Designing a minibinder against a DUF2849 protein

A leucine set among arginines, in a loop near the end of the chain, marks the binding site on our target, the DUF2849 domain-containing protein of Sandaracinus amylolyticus. All structures and binding effects described here are computed, and none has been measured.

Target sequence: MADKIERTLFVITGNRLADGRVVYLRGDQTWGSDFDAADQLDDAARRDELVAWAQREHKLVVTGIYAFDVGVTTSGARVLSARERLRAAGEVSVRRRLRVGVEA

Starting binder, 82 residues: SLEEELKADFAQLLAKKLNEIPEIEPYQIQEVLGQAGDIRPVLYEKVKKESGGDEKLIEKEFKKRMPKKVDKIIKIVKEQLQ

Backbone model:
Amino acid sequence: MADKIERTLFVITGNRLADGRVVYLRGDQTWGSDFDAADQLDDAARRDELVAWAQREHKLVVTGIYAFDVGVTTSGARVLSARERLRAAGEVSVRRRLRVGVEA
Amino acid sequence: SLEEELKADFAQLLAKKLNEIPEIEPYQIQEVLGQAGDIRPVLYEKVKKESGGDEKLIEKEFKKRMPKKVDKIIKIVKEQLQ
């Protein structure tokens, strides 16, 4: 019994340079790994503005910065993409660990 | 600093190429980017030593070697994903 998507929100994400970890932009313009603490934007123009700002100002802290959609239902916010659900879950879905070494 | 900028350029190129691999999972991207944190300083220090600390030479040489190092990492990732 899937809830109907009533509207779309946006979340900004990337990978932290220090450890590669998936992080989300918070309302105070800091980054954290907890998806539930992520700022949820409701305006596409502000989304684009914040993505461009973060790519410029946080270049040395976070890489691969982009926004993705979150659906809002009567039961709450839901990550629509399987890929983004796996990113939020962290290590839960890893099929194989990768090792590339220092001399790679 | 130049070092911070070059390390960020490295990470950006690596992240881009990792995301282009169809079978890679998000946690695997996170792992490889984290391990690159150990690779970038080694490359930087090698280039710095060979360039006598000259920032113009460091930038030129690092930018020359960075894509090759990234491609080597991508090759290893693809072999492990088989």

That leucine is Leu98. The binder's second and third helices meet it and nearby Val100, while its first helix lies against target Lys59, Leu60 and Thr63. Each mutant is made from the running best, initially the starting binder, and compared with it.

E4N, in the first helix, leaves predicted affinity about the same. Asparagine rests against target Leu60 as glutamate does, so this contact seems not to need a charge. The mutation is not kept.

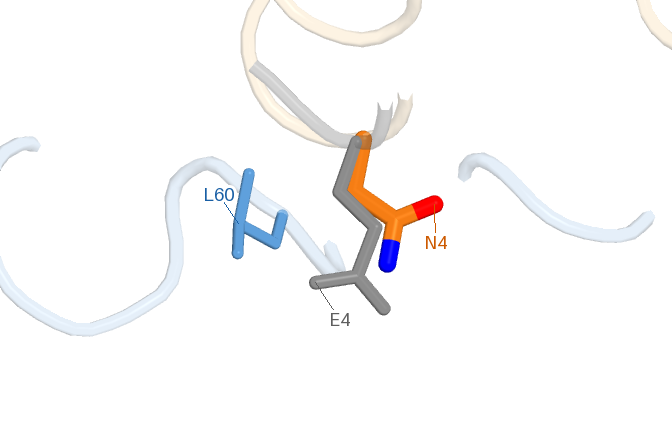
E4N beside target Leu60, with the old side chain gray, the new one orange and the target blue. Dashes in these pictures mark polar contacts in a single prediction; some don't hold up in repeat predictions, and the text doesn't count them.

The mutant E4Q, E25D, G37V is predicted to bind better and becomes the running best. Binder Gln4 stays on target Leu60. In the loop before the second helix, the shorter Asp25 trades a salt bridge with target Arg95 for a hydrogen bond to Ser93, while the backbone of binder Glu23 picks up Arg95. Val37, in the second helix, grazes target Leu17, Ala18 and Asp19. We cannot assign the gain to any one mutation.

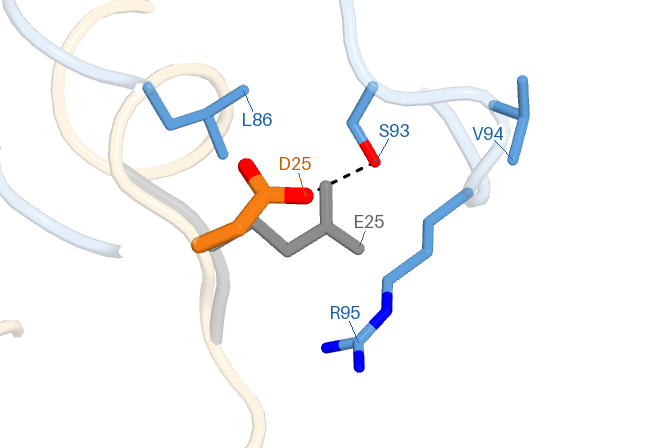
E25D with target Ser93 and Arg95.

With Y27E, in the second helix, predicted affinity decreases sharply, and tyrosine stays. The tyrosine lies against target Arg97 and hydrogen-bonds to it, whereas glutamate bonds to the backbone of target Ser93. A negative charge near target Glu91 may be part of the cost.

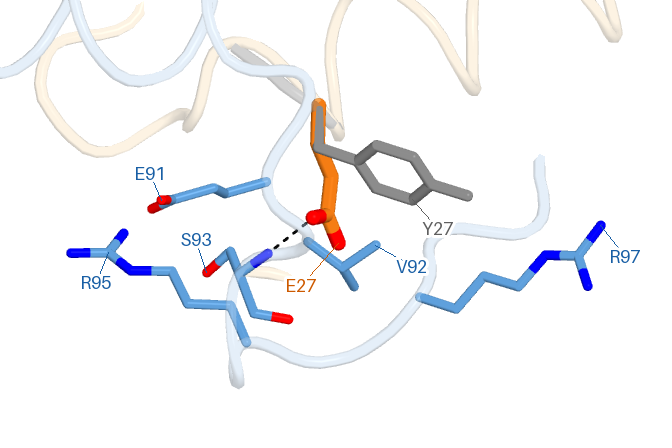
Y27E with target Glu91, Ser93 and Arg97.

Together, Y27L, Q28D and E31N score about level with the running best and are set aside. Leu27 leaves target Arg97 and sits against Glu91 and Val92. Asp28 loses a hydrogen bond to the target's Arg96 backbone, and Asn31 loses both the Arg97 salt bridge and a bond to the Leu98 backbone. The contacts do not explain why this costs so little, but tyrosine is evidently replaceable in this combination.

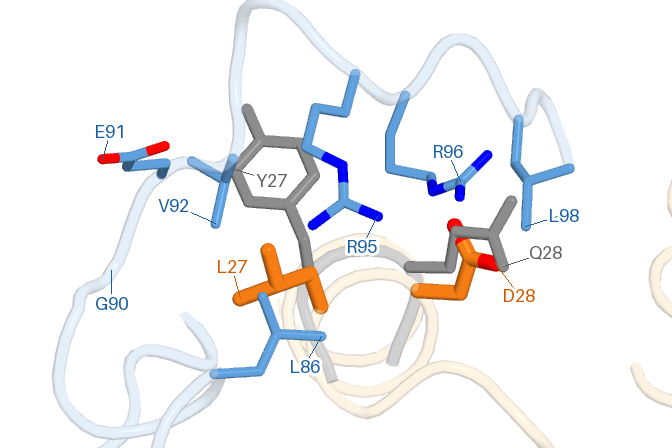
Y27L and Q28D with target Glu91, Val92, Arg96 and Leu98.

Q4N makes no appreciable difference to predicted binding. The shorter amide still reaches target Leu60, and the running best keeps glutamine.

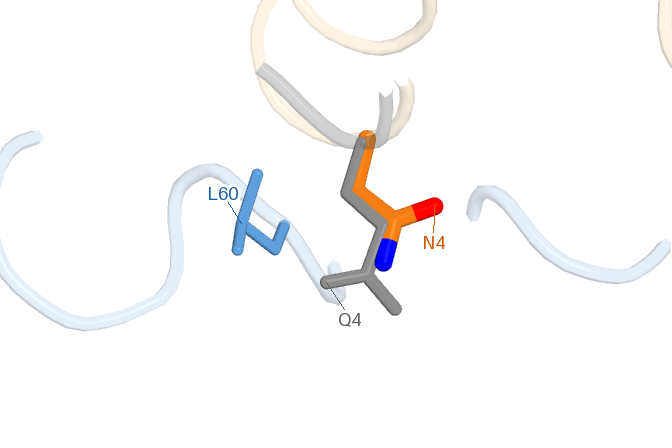
Q4N beside target Leu60.

Combining Y27L, Q35R and I39M is predicted to weaken binding greatly, so none is kept. Binder Gln35, in the second helix, hydrogen-bonds to the backbone of target Leu98 and Val100; arginine touches Val100 but makes neither bond. Leu27 again leaves target Arg97, and Met39 spreads over target Val100 to Val102. Since Y27L is tolerated in another combination, the lost amide is a reasonable suspect.

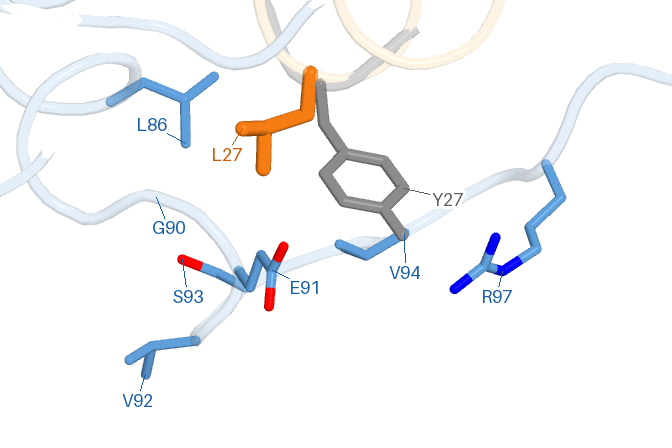
Y27L with target Leu86, Ser93 and Arg97.

The mutant I29W, V37F, L81D scores far below the running best and is dropped. It cannot be placed reliably on the target, so its contacts are unknown. Large rings may not fit where binder Ile29 and Val37 only brush the target, and aspartate is a poor substitute for Leu81, which covers target Leu98 from the third helix.

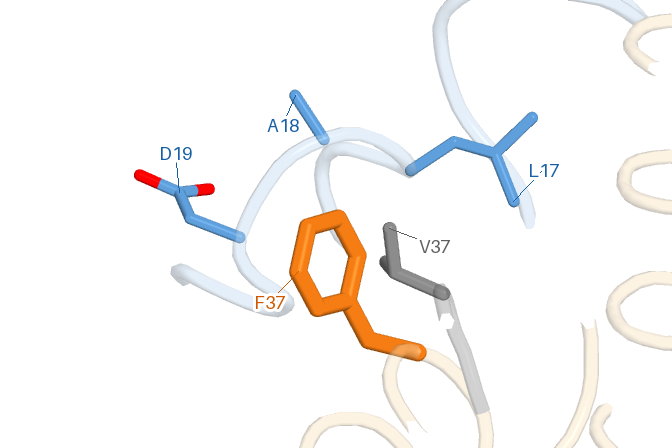
V37F with target Leu17, Ala18 and Asp19.

A15L, in the first helix, is predicted to strengthen binding and joins the running best. Alanine hardly reaches target Thr63, whereas leucine settles against it, plausibly burying more nonpolar surface. Elsewhere, binder Asp25 gains a salt bridge with target Arg95.

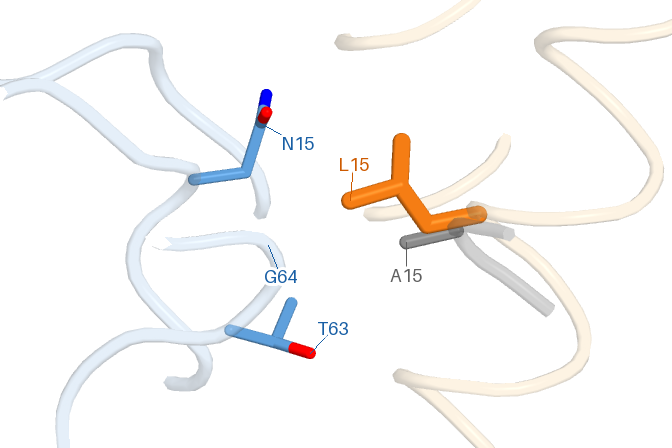
A15L with target Asn15, Thr63 and Gly64.

With Q4E, D38E and D71K, predicted affinity holds roughly steady, and the running best stands. Glu4 keeps the contact with target Leu60. Binder positions 38 and 71 have no lasting target contact before or after, which probably explains their tolerance.

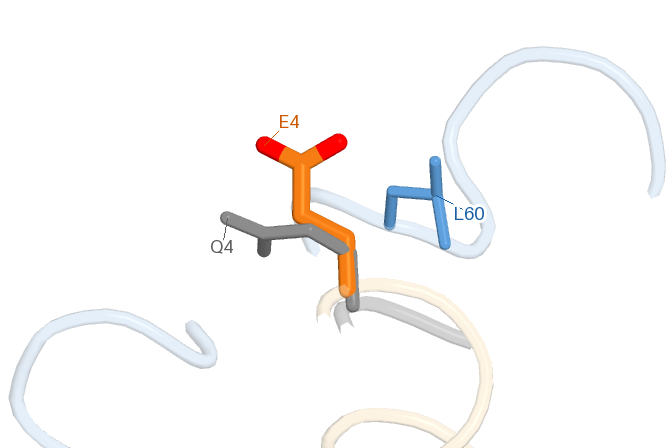
Q4E beside target Leu60.

A mutant carrying L33F, I73P and L81R is predicted to bind far worse and is discarded. The original residues touch target Asn15, Val100 and Leu98, respectively; the mutant has no dependable modelled arrangement. Proline may disrupt the third helix, and arginine brings charge to a nonpolar contact, but their effects cannot be separated.

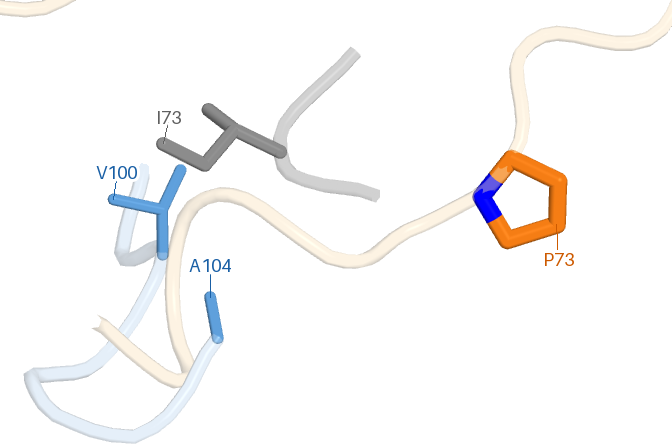
I73P, laid onto the earlier design's pose, with target Val100 and Ala104.

L15T, Q35Y and I76V together decrease predicted affinity steeply and are not carried forward. Thr15 replaces leucine's packing on target Thr63 with a hydrogen bond. Tyr35 touches target Val100 without glutamine's backbone bonds, and the smaller Val76 no longer reaches Val100. Any of these could contribute.

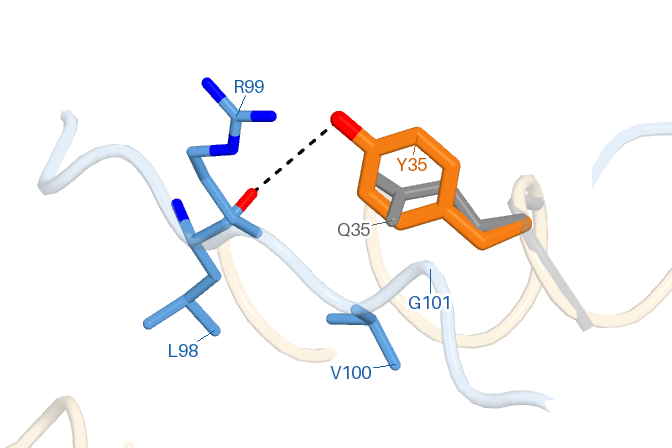
Q35Y with target Leu98, Arg99 and Val100.

The mutant Q4Y, R40M, K72Q is predicted to bind about as well as the running best, which stays. Tyr4 only skims target Leu60, Met40 loses arginine's hydrogen bond to the target's Leu17 backbone, and Gln72 gains contact with target Val102. These changes may be minor, or they may cancel.

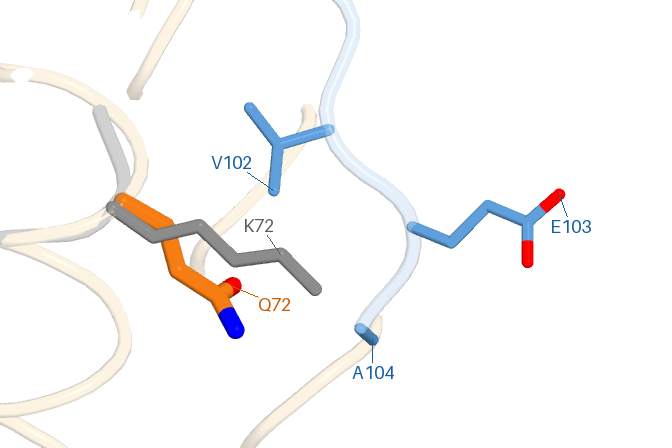
K72Q with target Val102, Glu103 and Ala104.

After D25L, Q28E and R40H, predicted affinity is essentially unchanged, and none is adopted. Leu25 gives up the salt bridge with target Arg95, while Glu28 exchanges a backbone hydrogen bond for a salt bridge with target Arg96. His40 loses the bond to target Leu17, again suggesting that it is dispensable.

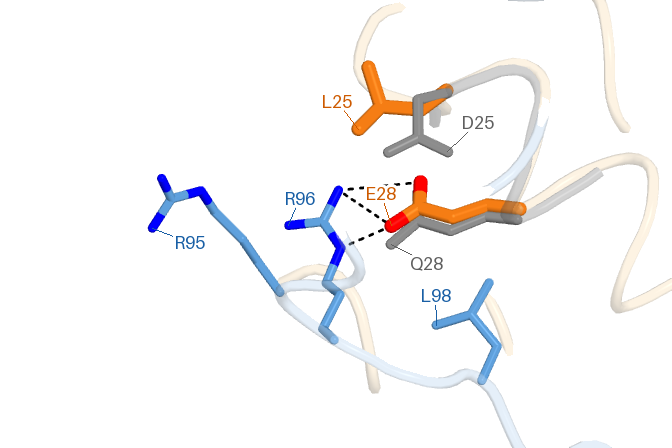
Q28E and D25L with target Arg95, Arg96 and Leu98.

E23Q, in the binder's loop, scores on a par with the running best and is not kept. Its backbone hydrogen bond to target Arg95 disappears, as does the salt bridge from binder Asp25. Polar contacts with this arginine seem to add little, perhaps because water competes well for them.

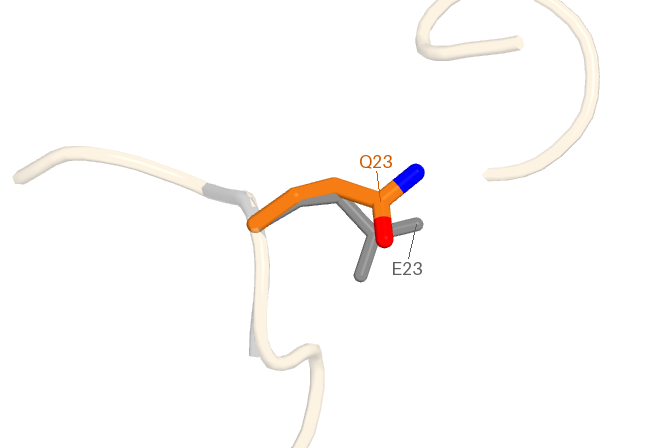
E23Q, with no target residue near enough to draw.

Q35E is predicted to weaken binding, so glutamine remains. Glutamate has nearly the same shape, keeps the bond to the target's Val100 backbone and even adds a salt bridge with Arg99, but it loses the bond to the Leu98 backbone. An amide can both donate and accept hydrogen bonds, whereas a carboxylate only accepts. The likely lesson is that this stretch of backbone needs a partner that does both.

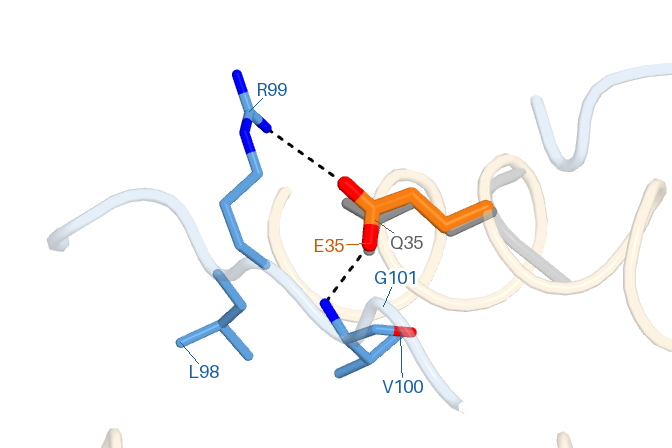
Q35E with target Leu98, Arg99 and Val100.

For Q30M, L33T and I76L, the result is a large decrease in predicted affinity, and the running best is unchanged. Met30 still lies on target Gly20 and Arg21 but lacks glutamine's hydrogen bond to the Val22 backbone. Thr33 touches target Gly20 instead of Asn15, while Leu76 stays on target Val100. The two second-helix mutations look the likelier causes, though neither is tested alone.

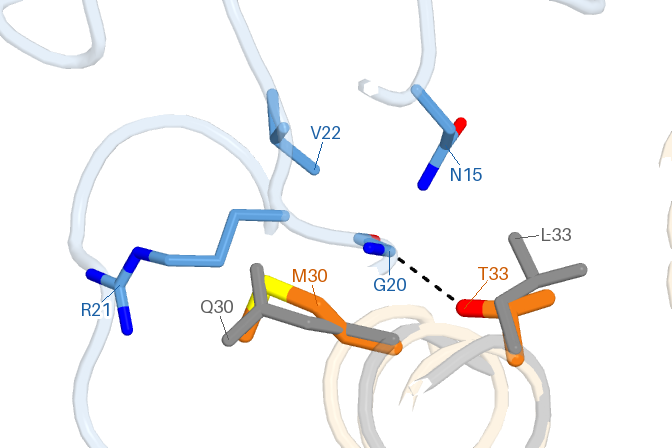
Q30M and L33T with target Asn15, Gly20, Arg21 and Val22.

The combination E5R, L15E, Q35Y is predicted to bind much worse and is dropped. No trustworthy model of the complex emerges, so we reason from the old contacts. Arg5 reverses a charge near target Lys59 and Leu60, Glu15 puts a charge where leucine meets target Thr63, and Tyr35 removes the amide that holds the target's backbone.

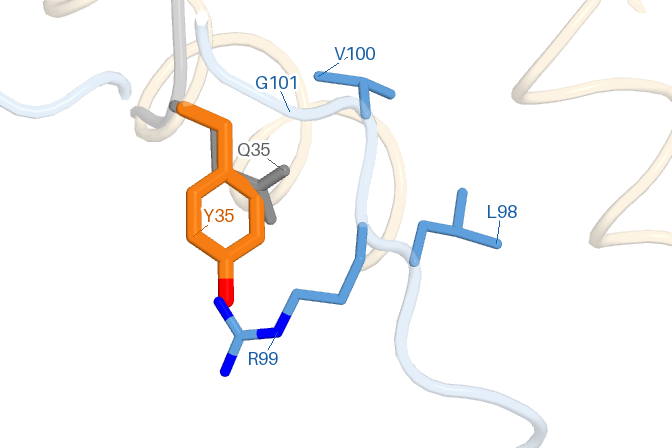
Q35Y, laid onto the earlier design's pose, with target Leu98, Arg99 and Val100.

With Y27K, L33T and I39M, the binder scores below the running best, which is retained. Lys27 moves from target Arg97 to Ser93, possibly repelled by the arginine. Thr33 again leaves target Asn15, and Met39 keeps target Val102 but loses Gly101. The share of each is unknown.

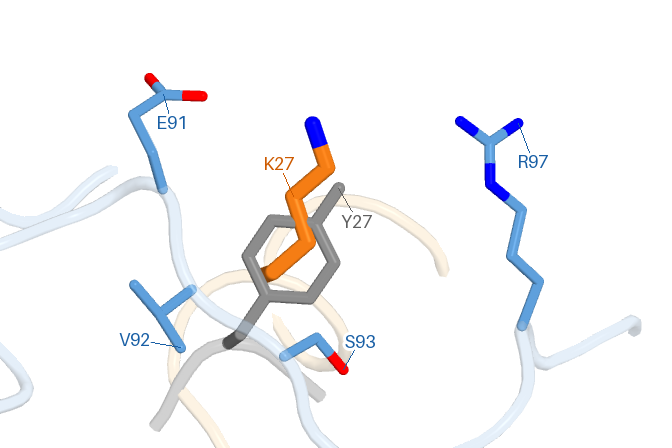
Y27K with target Glu91, Ser93 and Arg97.

The best design overall therefore carries E4Q, A15L, E25D and G37V. It is predicted to bind far better than the start, and its interface is modelled with confidence.

Final sequence: SLEQELKADFAQLLLKKLNEIPEIDPYQIQEVLGQAVDIRPVLYEKVKKESGGDEKLIEKEFKKRMPKKVDKIIKIVKEQLQ

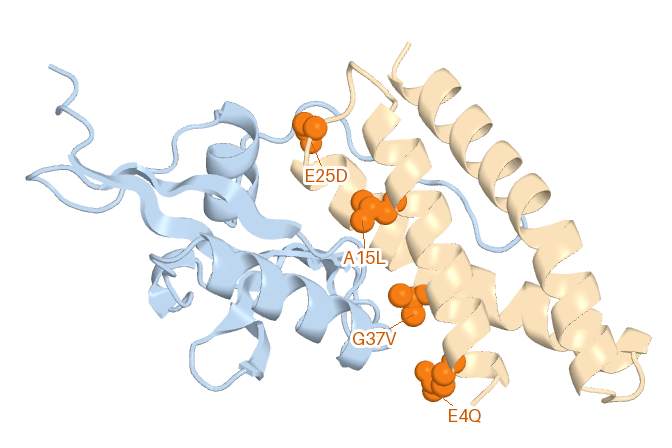
The final complex, with the target pale blue, the binder pale orange and side chains that differ from the start as orange spheres.

What does this target want? The predictions favor nonpolar side chains around its Leu98 and Val100, supplied by binder Val32, Ile73, Ile76, Val77 and Leu81, together with amides that bond to its backbone. Single mutations support glutamine at binder position 35, leucine over alanine at 15, and tyrosine over glutamate at 27, where leucine is also tolerated in one combination. Support for binder Gln30, Leu33 and the nonpolar cluster is less direct, coming from contacts and combined mutations.

Binder positions 4, 23, 25, 28 and 40 accept varied side chains with little predicted effect, and an added salt bridge to a target arginine does not guarantee a gain. The predictions favor keeping Gln35 and avoiding charge at 27. More tentatively, they argue against charge at 15 or 81, threonine at 33, large rings at 29 and 37, and proline in the third helix.